Fitting a two-helix minibinder to a nucleotidyltransferase domain

The surface this binder covers is mostly helical, with small nonpolar patches set among many charged side chains. It belongs to a polymerase beta nucleotidyltransferase domain-containing protein from a Candidatus Acetothermia bacterium. All structures and binding effects described here come from computer prediction, not laboratory measurement.

Target sequence: MDLGDLERKLCRYAREKGIEALYLFGSTASGKRTPLSDVDIAVLLPEDVPEDRYLERRLEMIAELSDLLKTDEIDLVILNRAPPLLAHRVITRGKLVFVRDDIRRTRFEARAIQEYLDTKPLYELESRYMRERIKEGRFGDRS

Starting binder, 86 residues: RRRRRRRRIKREDLEEIQDFLKAILKLLDEIKDLLRQLKDIAENIAEDDEDSEDVEEVMEEIVEEIRDLVKEIRILLNAIALIMRQ

In silico complex, binder last:
């Protein structure tokens, strides 16, 4: 199944099930998918879905998507309460396949970025240190 | 005559805009740091071209990170614009 066919099926599914937004992420979104790779799907549910129904909804969608896509290798994440690091990676590195209400999606994404940034200072420090080590090794023992 | 009861921005919306502006400022600060790192790498490149591929990979990673931060800023600005428009 090529990526375009996958996206069309997911878009139709999301529309029919009343999903607020649906993303592909991981190796599927990057185009590096193999037949053995998981299909990584992230969904944003409507505000009127109560949180205590999320597990039930997740399991239902996995079963329905396994039938639709003819694979048991589905990994599905509910974005509404996902950890900030995961939500941030999905919205910045994933591919948006379907959205029902652009205003709700935009506000969700902005909030996820904000929450991610509350924890980012430690990650940033590690990245800068690594780059400085490469620069020093490049020019070595200049003095 | 019908009055536009939504002309005034709600306090909750102003607080949300403020949060997004703070996030934008953090992202701009990170971009500034990355640009400084990029400048330092470029200024300290020796005439030894044998290792230029490793330096290019590091610089490309920094540029890609800057692009990601710019994308995040655009998302935040779009959200602010939507709030102000409602």
């Amino acid at each position: 199944m090529d990526l375009g066919d996958l996206e069309r099926k997911l878009c139709r599914y999301a529309r029919e099930k009343g999903i607020e937004a649906l993303y592909l992420f991981g190796s599927t979104a990057s185009g590096k998918r193999t037949p053995l790779s998981d299909v990584d799907i992230a969904v944003l549910l409507p505000e009127d879905v109560p949180e205590d129904r999320y597990l039930e909804r997740r399991l239902e969608m996995i079963a329905e998507l396994s039938d639709l896509l003819k694979t048991d290798e589905i990994d599905l994440v509910i974005l509404n309460r996902a950890p900030p690091l995961l939500a941030h990676r999905v919205i910045t590195r994933g591919k948006l396949v379907f959205v029902r209400d652009d205003i709700r999606r935009t506000r969700f994404e902005a909030r996820a970025i904000q929450e991610y940034l509350d924890t980012k200072p430690l990650y940033e420090l590690e990245s800068r240190y690594m780059r400085e080590r490469i620069k020093e090794g490049r020019f070595g023992d200049r003095s | 005559r019908r009055r536009r009861r939504r002309r005034r921005i709600k306090r909750e919306d102003l607080e949300e805009i403020q949060d997004f502006l703070k996030a934008i400022l953090k992202l701009l600060d990170e971009i500034k740091d990355l640009l400084r790192q990029l400048k330092d790498i470029a200024e300290n490149i020796a005439e030894d071209d044998e290792d230029s591929e490793d330096v290019e990979e590091v610089m490309e990673e920094i540029v890609e990170e800057i692009r990601d931060l710019v994308k995040e800023i655009r998302i935040l600005l779009n959200a602010i614009a939507l709030i102000m428009r409602q």

Each step changes the incumbent, the best design so far. Residues belong to the binder unless identified as the target's.

Problem: What do Asp33→Glu in helix 1 and Glu65→Asn in helix 2 do?

Solution: The pair scores above the start and becomes the incumbent. The binder shifts, and the two positions give up salt bridges to target Arg128 and Arg131, respectively. Neutral Asn65 also removes a negative charge from beside target Glu124, which may outweigh those losses.

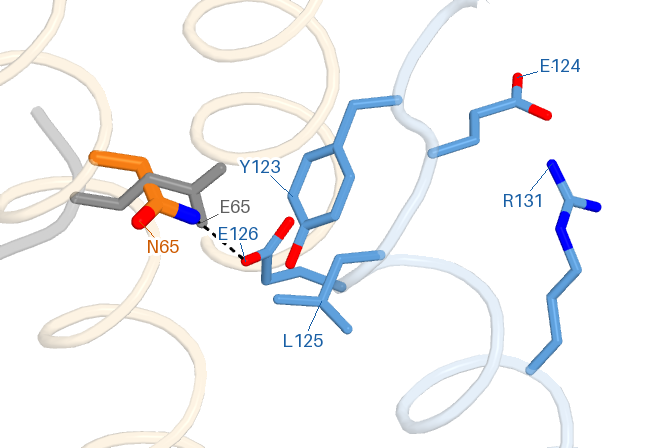
Glu65→Asn, old side chain gray and new orange, with target Glu124 and Arg131 among the blue residues. These views use one predicted model apiece and draw its polar contacts as dashes; the description keeps to bonds found in a majority of the models.

Problem: How do Val58→Thr and Ile83→Met, both in helix 2, fare?

Solution: They score far below the incumbent. Val58 rests against target Tyr129 and Ile83 against target Arg107, but the variant cannot be placed reliably. Either threonine's polarity or methionine's flexibility could undermine that packing.

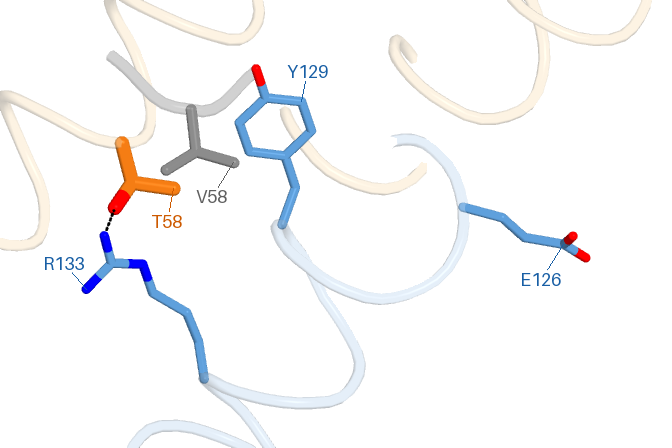
Val58→Thr with target Glu126, Tyr129 and Arg133.

Problem: What follows from Phe20→His, Glu61→His, Leu82→Val and Gln86→Asp?

Solution: This design scores far below the incumbent, and its position is uncertain. It alters helix 1's Phe20, which meets target Ala110 and Arg111, and helix 2's Leu82, which covers target Ile103 and Thr106. Lost nonpolar surface is a plausible cause, as the other two positions make little contact.

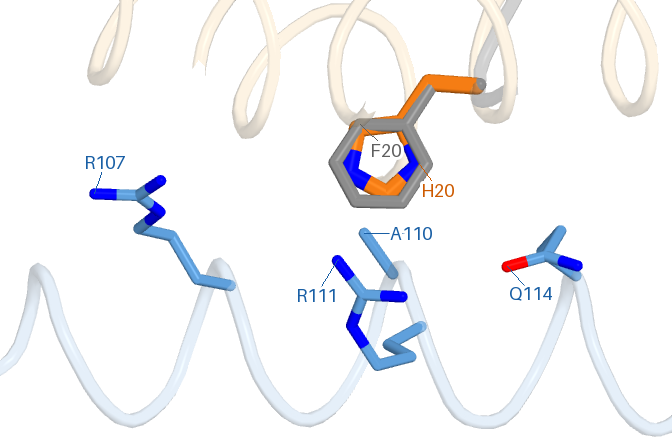
Phe20→His overlaid on the earlier pose, with target Ala110 and Arg111.

Problem: What about Ile83→Trp and Gln86→Trp at the binder's C-terminal end?

Solution: Together they score far below the incumbent. Ile83 lies against target Arg107, which Gln86 only grazes. With two tryptophans no dependable arrangement emerges, perhaps because the rings are too bulky here.

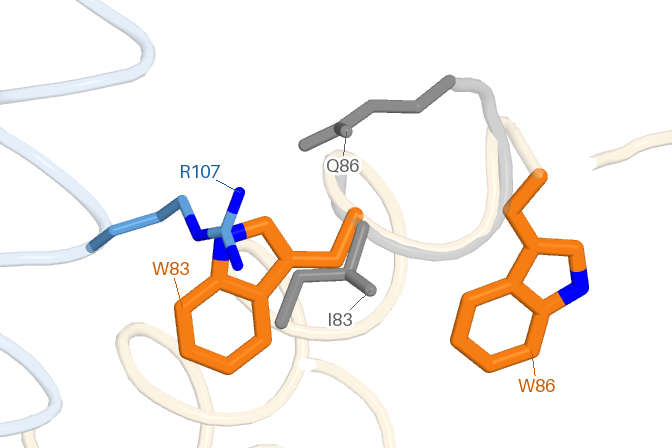
Ile83→Trp and Gln86→Trp overlaid on the earlier pose, beside target Arg107.

Problem: How does the design respond to Ala23→Gly in helix 1 and Glu50→Asp in the loop?

Solution: It scores about level with the incumbent, which stays. Ala23 sits against target Gln114, whereas glycine only brushes it, and position 50 has no lasting contact either way. Lys26 loses its salt bridge to target Asp118 while Asp68 gains contact with target Arg93, possibly an even trade.

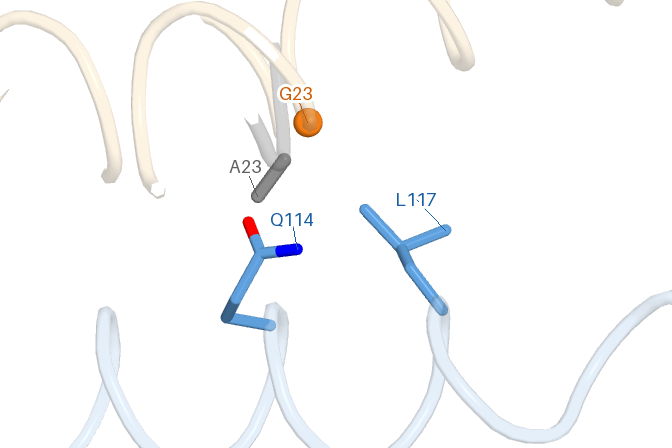
Ala23→Gly with target Gln114 and Leu117.

Problem: What comes of Gln37→Asp, Ile62→Leu, Leu76→Gln and Leu82→Arg?

Solution: The set scores far below the incumbent and yields no trustworthy placement. Leu76 covers target Ala110 and Ile113, and Leu82 covers target Ile103 and Thr106. Polar replacements probably suit these patches poorly, since burying them sacrifices their interactions with water.

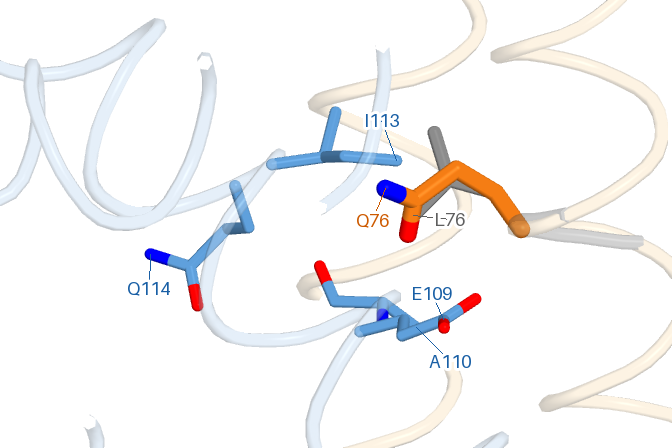
Leu76→Gln overlaid on the earlier pose, with target Ala110 and Ile113.

Problem: Where do Asp13→Tyr, Phe20→His, Val55→Phe and Lys71→His lead?

Solution: The variant scores far below the incumbent. His20 hydrogen-bonds to target Gln114, His71 to the backbone of target Ile91, and Phe55 reaches target Phe139. However, the shifted binder loses salt bridges from position 13 to target Arg107 and from Glu16 to target Arg111, along with helix 1 packing. The new contacts apparently cannot compensate.

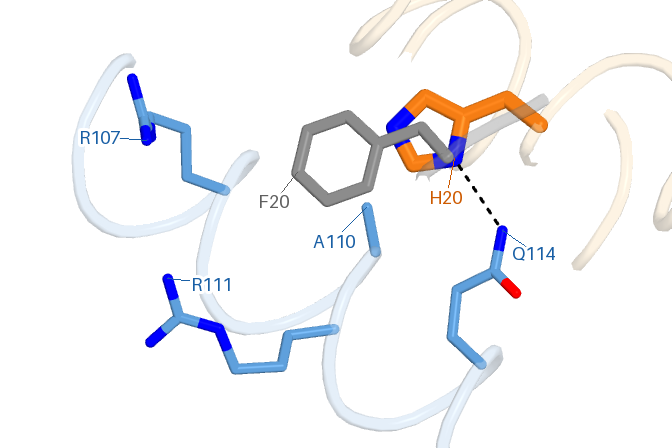
Phe20→His with target Ala110, Arg111 and Gln114.

Problem: What happens with Lys26→Arg, Asp48→Asn, Glu61→Leu and Lys71→Val?

Solution: These score far below the incumbent. Position 26 switches its salt bridge from target Asp118 to target Glu124, and position 48 loses its bridge to target Arg138. Val71 settles against target Thr92, but Asp19 and Ala23 leave target Gln114, suggesting that helix 1 moves out of a favorable position.

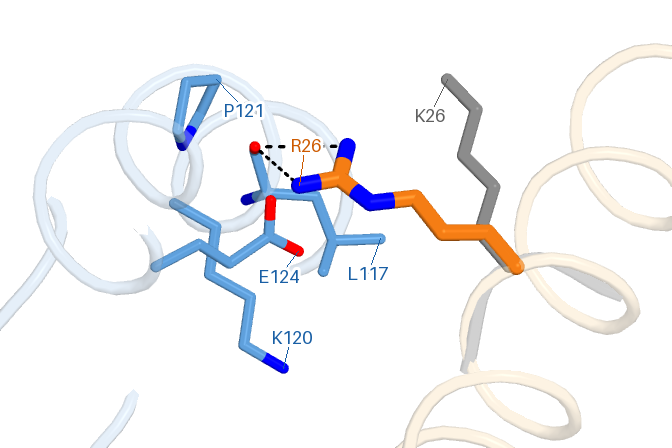
Lys26→Arg with target Leu117 and Glu124, the old binder overlaid on the new pose.

Problem: How do Asp19→Glu and Lys26→Ala in helix 1 compare?

Solution: The pair scores far below the incumbent. Alanine cannot keep the salt bridge to target Asp118, and positions 19 and 23 both lose their packing against target Gln114. The missing charge, the longer acid or both could be responsible.

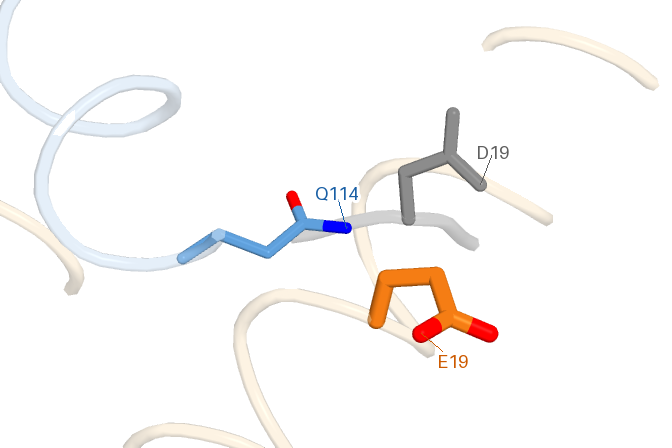
Asp19→Glu beside target Gln114.

Problem: What is the effect of Phe20→Trp with Glu61→Ile?

Solution: This step scores below the incumbent. Trp20 keeps target Ala110 and hydrogen-bonds to target Gln114, but gives up target Arg111, while Ala23 loses its contact. Position 61 remains unengaged, so the larger ring may be nudging helix 1 aside.

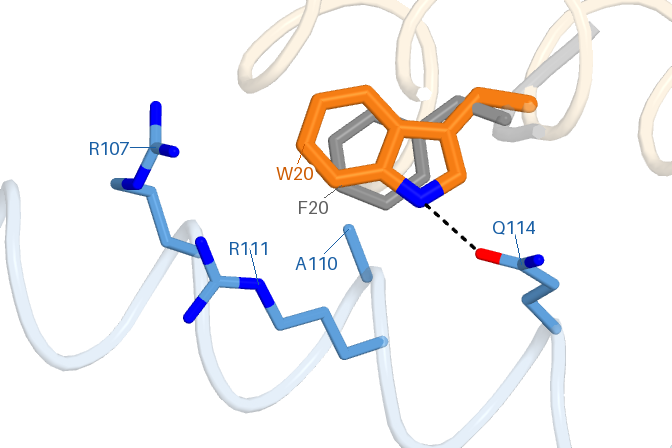
Phe20→Trp with target Ala110, Arg111 and Gln114.

Problem: What do two valines, Ala23→Val and Leu82→Val, bring?

Solution: The result scores far below the incumbent. Val23 still meets target Gln114, but Val82 keeps only target Ile103, losing target Thr106. Neighboring Ile83 leaves target Arg107, and Asp19 and Phe20 shed contacts too. Valine may be too short at 82, though its effect is not isolated.

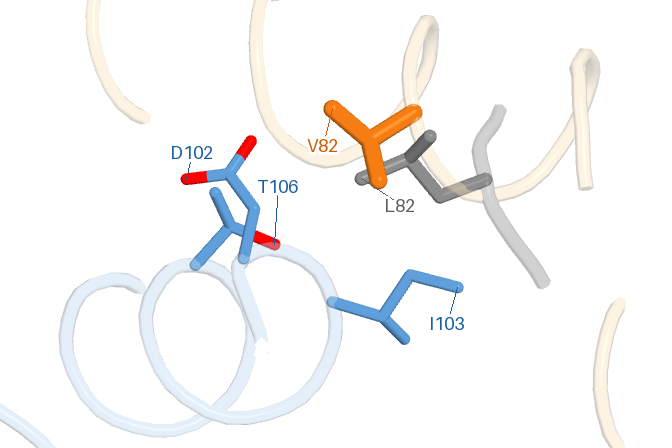
Leu82→Val with target Asp102, Ile103 and Thr106.

Problem: How does helix 2 take Val58→Tyr and Ile75→Phe?

Solution: The design scores below the incumbent. Position 58 moves from target Tyr129 to target Met130. Phe75 retains target Glu109, Ala110 and Ile113 and adds target Thr106, but Glu72 comes away from target Thr92. Extra bulk seems to gain one contact at another's expense.

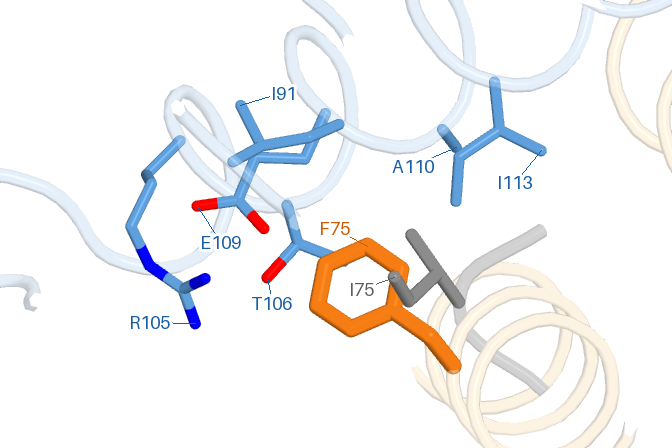
Ile75→Phe with target Thr106, Glu109, Ala110 and Ile113.

Problem: What results from Phe20→Leu and, in helix 2, Glu72→Met?

Solution: They score roughly even with the incumbent and are not kept. Met72 preserves packing against target His88, Thr92 and Ile113 without glutamate's hydrogen bond, and Leu20 moves to target Gln114. Helix 1 loses several contacts, perhaps offset by Val55 reaching target Phe139 and Lys71 settling on target Thr92.

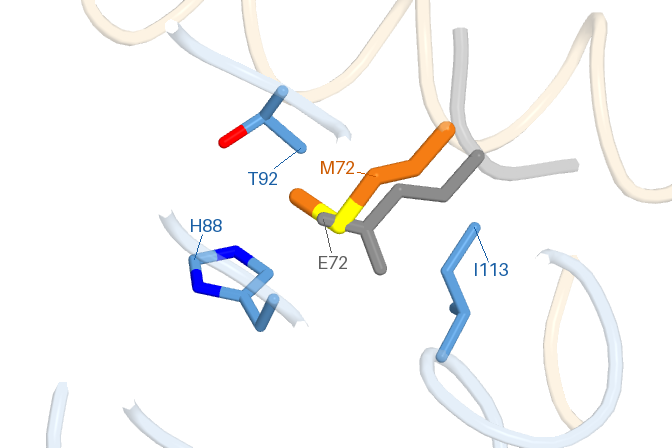
Glu72→Met with target His88, Thr92 and Ile113.

Problem: What about Ile41→Met in helix 1 with Ile83→Tyr?

Solution: This combination scores far below the incumbent, leaving the binder's location unresolved. Ile41 has no stable contact to lose, so suspicion falls on replacing Ile83 against target Arg107, as in the earlier methionine and tryptophan variants.

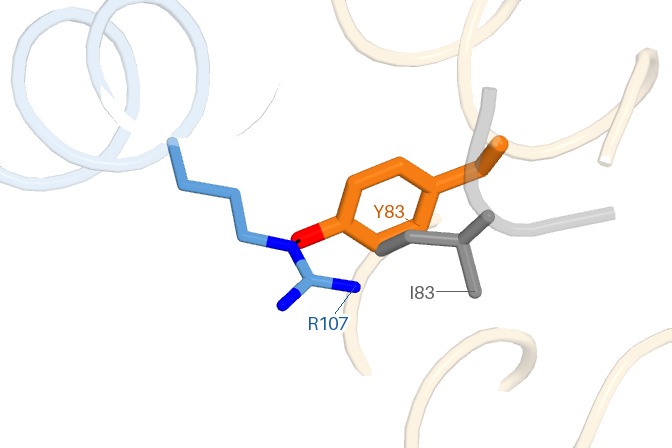
Ile83→Tyr beside target Arg107.

Problem: Where do Lys71→Arg and Leu82→Ile in helix 2 lead?

Solution: The pair scores above the incumbent and is carried forward. Arg71 only skims target Ile91 and Thr92, while Ile82 covers target Ile103 and Thr106 just as leucine does. The binder shifts, but the contacts do not explain the gain.

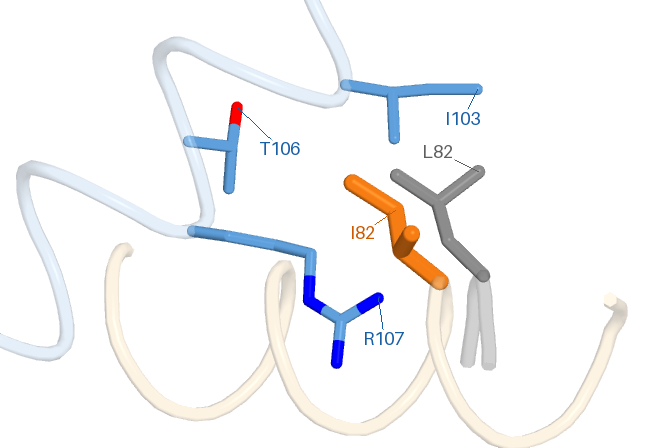
Leu82→Ile with target Ile103, Thr106 and Arg107.

Problem: How does helix 1 take Ala23→Lys and Glu30→Tyr?

Solution: The variant scores far below the new incumbent. Lys23 pairs with target Asp118, but Lys26 loses that same partner, and Glu16 parts from target Arg111. Position 30 exchanges a salt bridge with target Lys120 for contact with target Leu122. The net loss of charge pairing may be the cost.

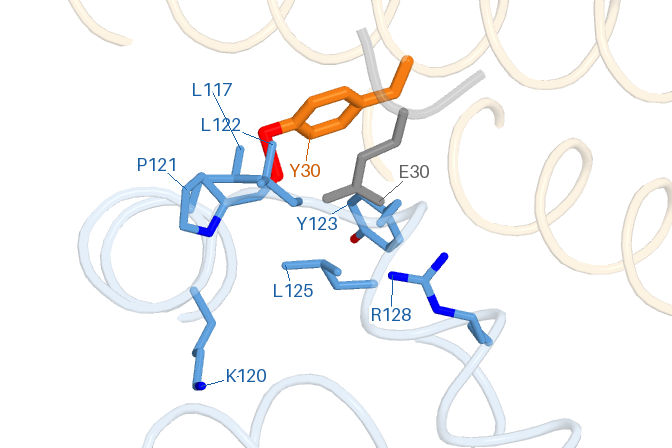
Glu30→Tyr with target Lys120 and Leu122.

Problem: What if Ala23→Lys comes with Asp54→Tyr instead?

Solution: This also scores far below the incumbent. Position 54 stays unengaged. Lys23 again reaches target Asp118, while Asp13 and Glu16 lose their bridges to target Arg107 and Arg111. The shared lysine is the likely cause, its length perhaps displacing helix 1.

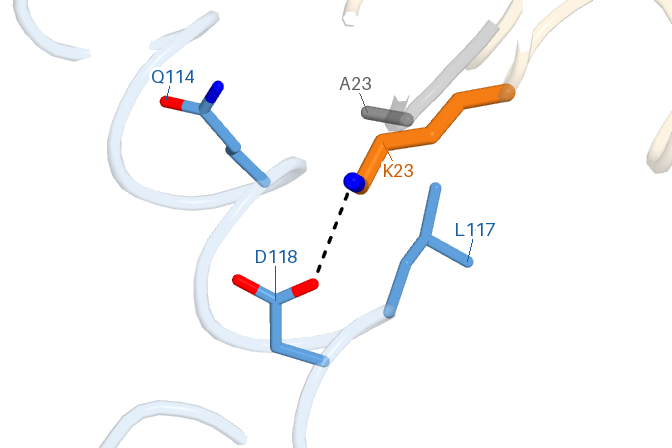
Ala23→Lys with target Gln114, Leu117 and Asp118.

Problem: What comes of Gln37→Leu, Asp40→Glu and Asn44→Gln in helix 1, plus Asn78→Lys in helix 2?

Solution: The set scores above the incumbent and replaces it. Where glutamine has no lasting contact, Leu37 nestles against target Met130, Arg131 and Ile134. Glu40 gains a salt bridge to target Arg131, and Lys78 gains one to target Asp102, despite lying near the target's positive Arg105. Gln44 remains free. As the binder shifts, Leu34 and Ile41 join the interface and Asp13 loses its bridge. A broader nonpolar patch edged by charge pairs plausibly explains the gain, though no single change can be credited.

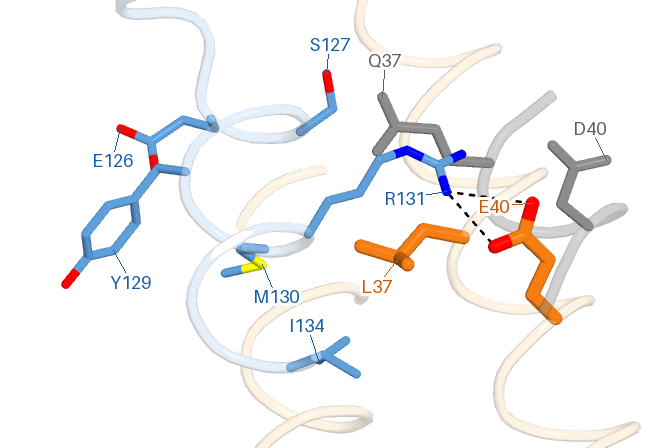
Gln37→Leu and Asp40→Glu with target Met130, Arg131 and Ile134.

Problem: What do Asp13→Glu, Glu61→Ile, Glu72→Ala and Ile75→Leu do?

Solution: They score far below the incumbent. Leu75 keeps its predecessor's partners, but Ala72 loses the hydrogen bond to target His88 and the packing against target Thr92. Glu61, by now touching target Met130 and pairing with target Arg133, loses both as isoleucine, and Glu40's bridge also breaks. These losses probably matter more than the change at peripheral position 13.

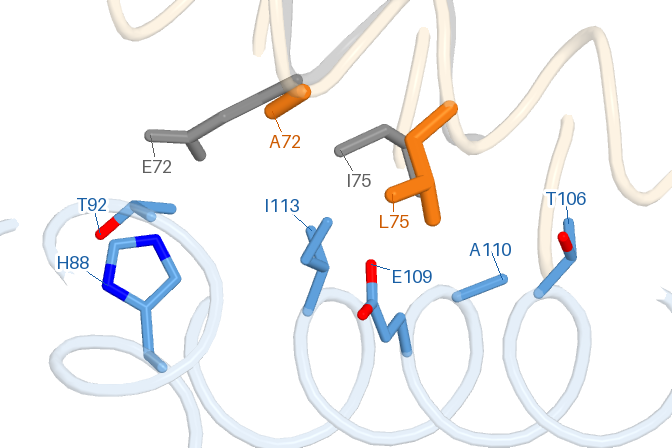
Ile75→Leu and Glu72→Ala with target His88, Thr92 and Ile113.

The overall best design carries Asp33→Glu, Gln37→Leu, Asp40→Glu, Asn44→Gln, Glu65→Asn, Lys71→Arg, Asn78→Lys and Leu82→Ile. It scores far above the start, and its interface is predicted with confidence.

Final sequence: RRRRRRRRIKREDLEEIQDFLKAILKLLDEIKELLRLLKEIAEQIAEDDEDSEDVEEVMEEIVENIRDLVREIRILLKAIAIIMRQ

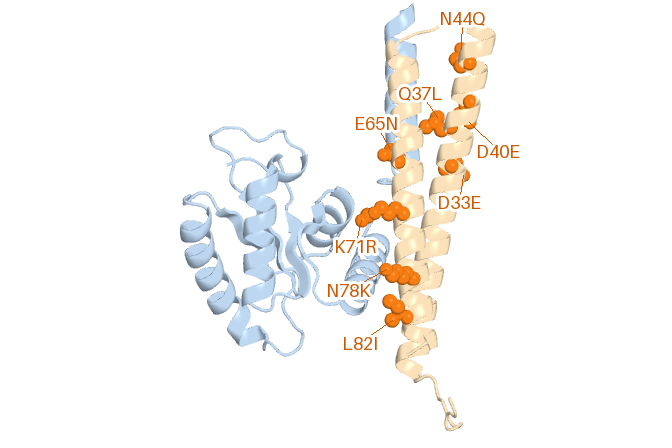
The final complex, with the target pale blue, the binder pale orange and side chains that differ from the start as orange spheres.

What does this target want? Because changes come in groups, individual preferences are inferences. Along helix 2, the predictions favor branched nonpolar side chains: Ile75 and Leu76 over target Ala110 and Ile113, Ile82 over target Ile103 and Thr106, and Ile83 against target Arg107. Position 72 appears to need enough length to reach target His88 and Thr92, which glutamate and methionine both supply. Along helix 1, they favor a moderately sized hydrophobic residue at 20, a small one at 23 facing target Gln114, and leucine at 37 against target Met130 and Ile134.

Around that core, the predictions favor complementary charges: Glu16 for target Arg107 and Arg111, Lys26 for target Asp118, Glu33 and Glu40 for target Arg131, Glu61 for target Arg133, and Lys78 for target Asp102. They disfavor designs with polar residues at 76 and 82, valine at 82, histidine at 20, lysine at 23, or methionine or large rings at 83. New contacts that pull helix 1 from its partners around target Arg111 and Gln114 generally come with weaker predicted binding.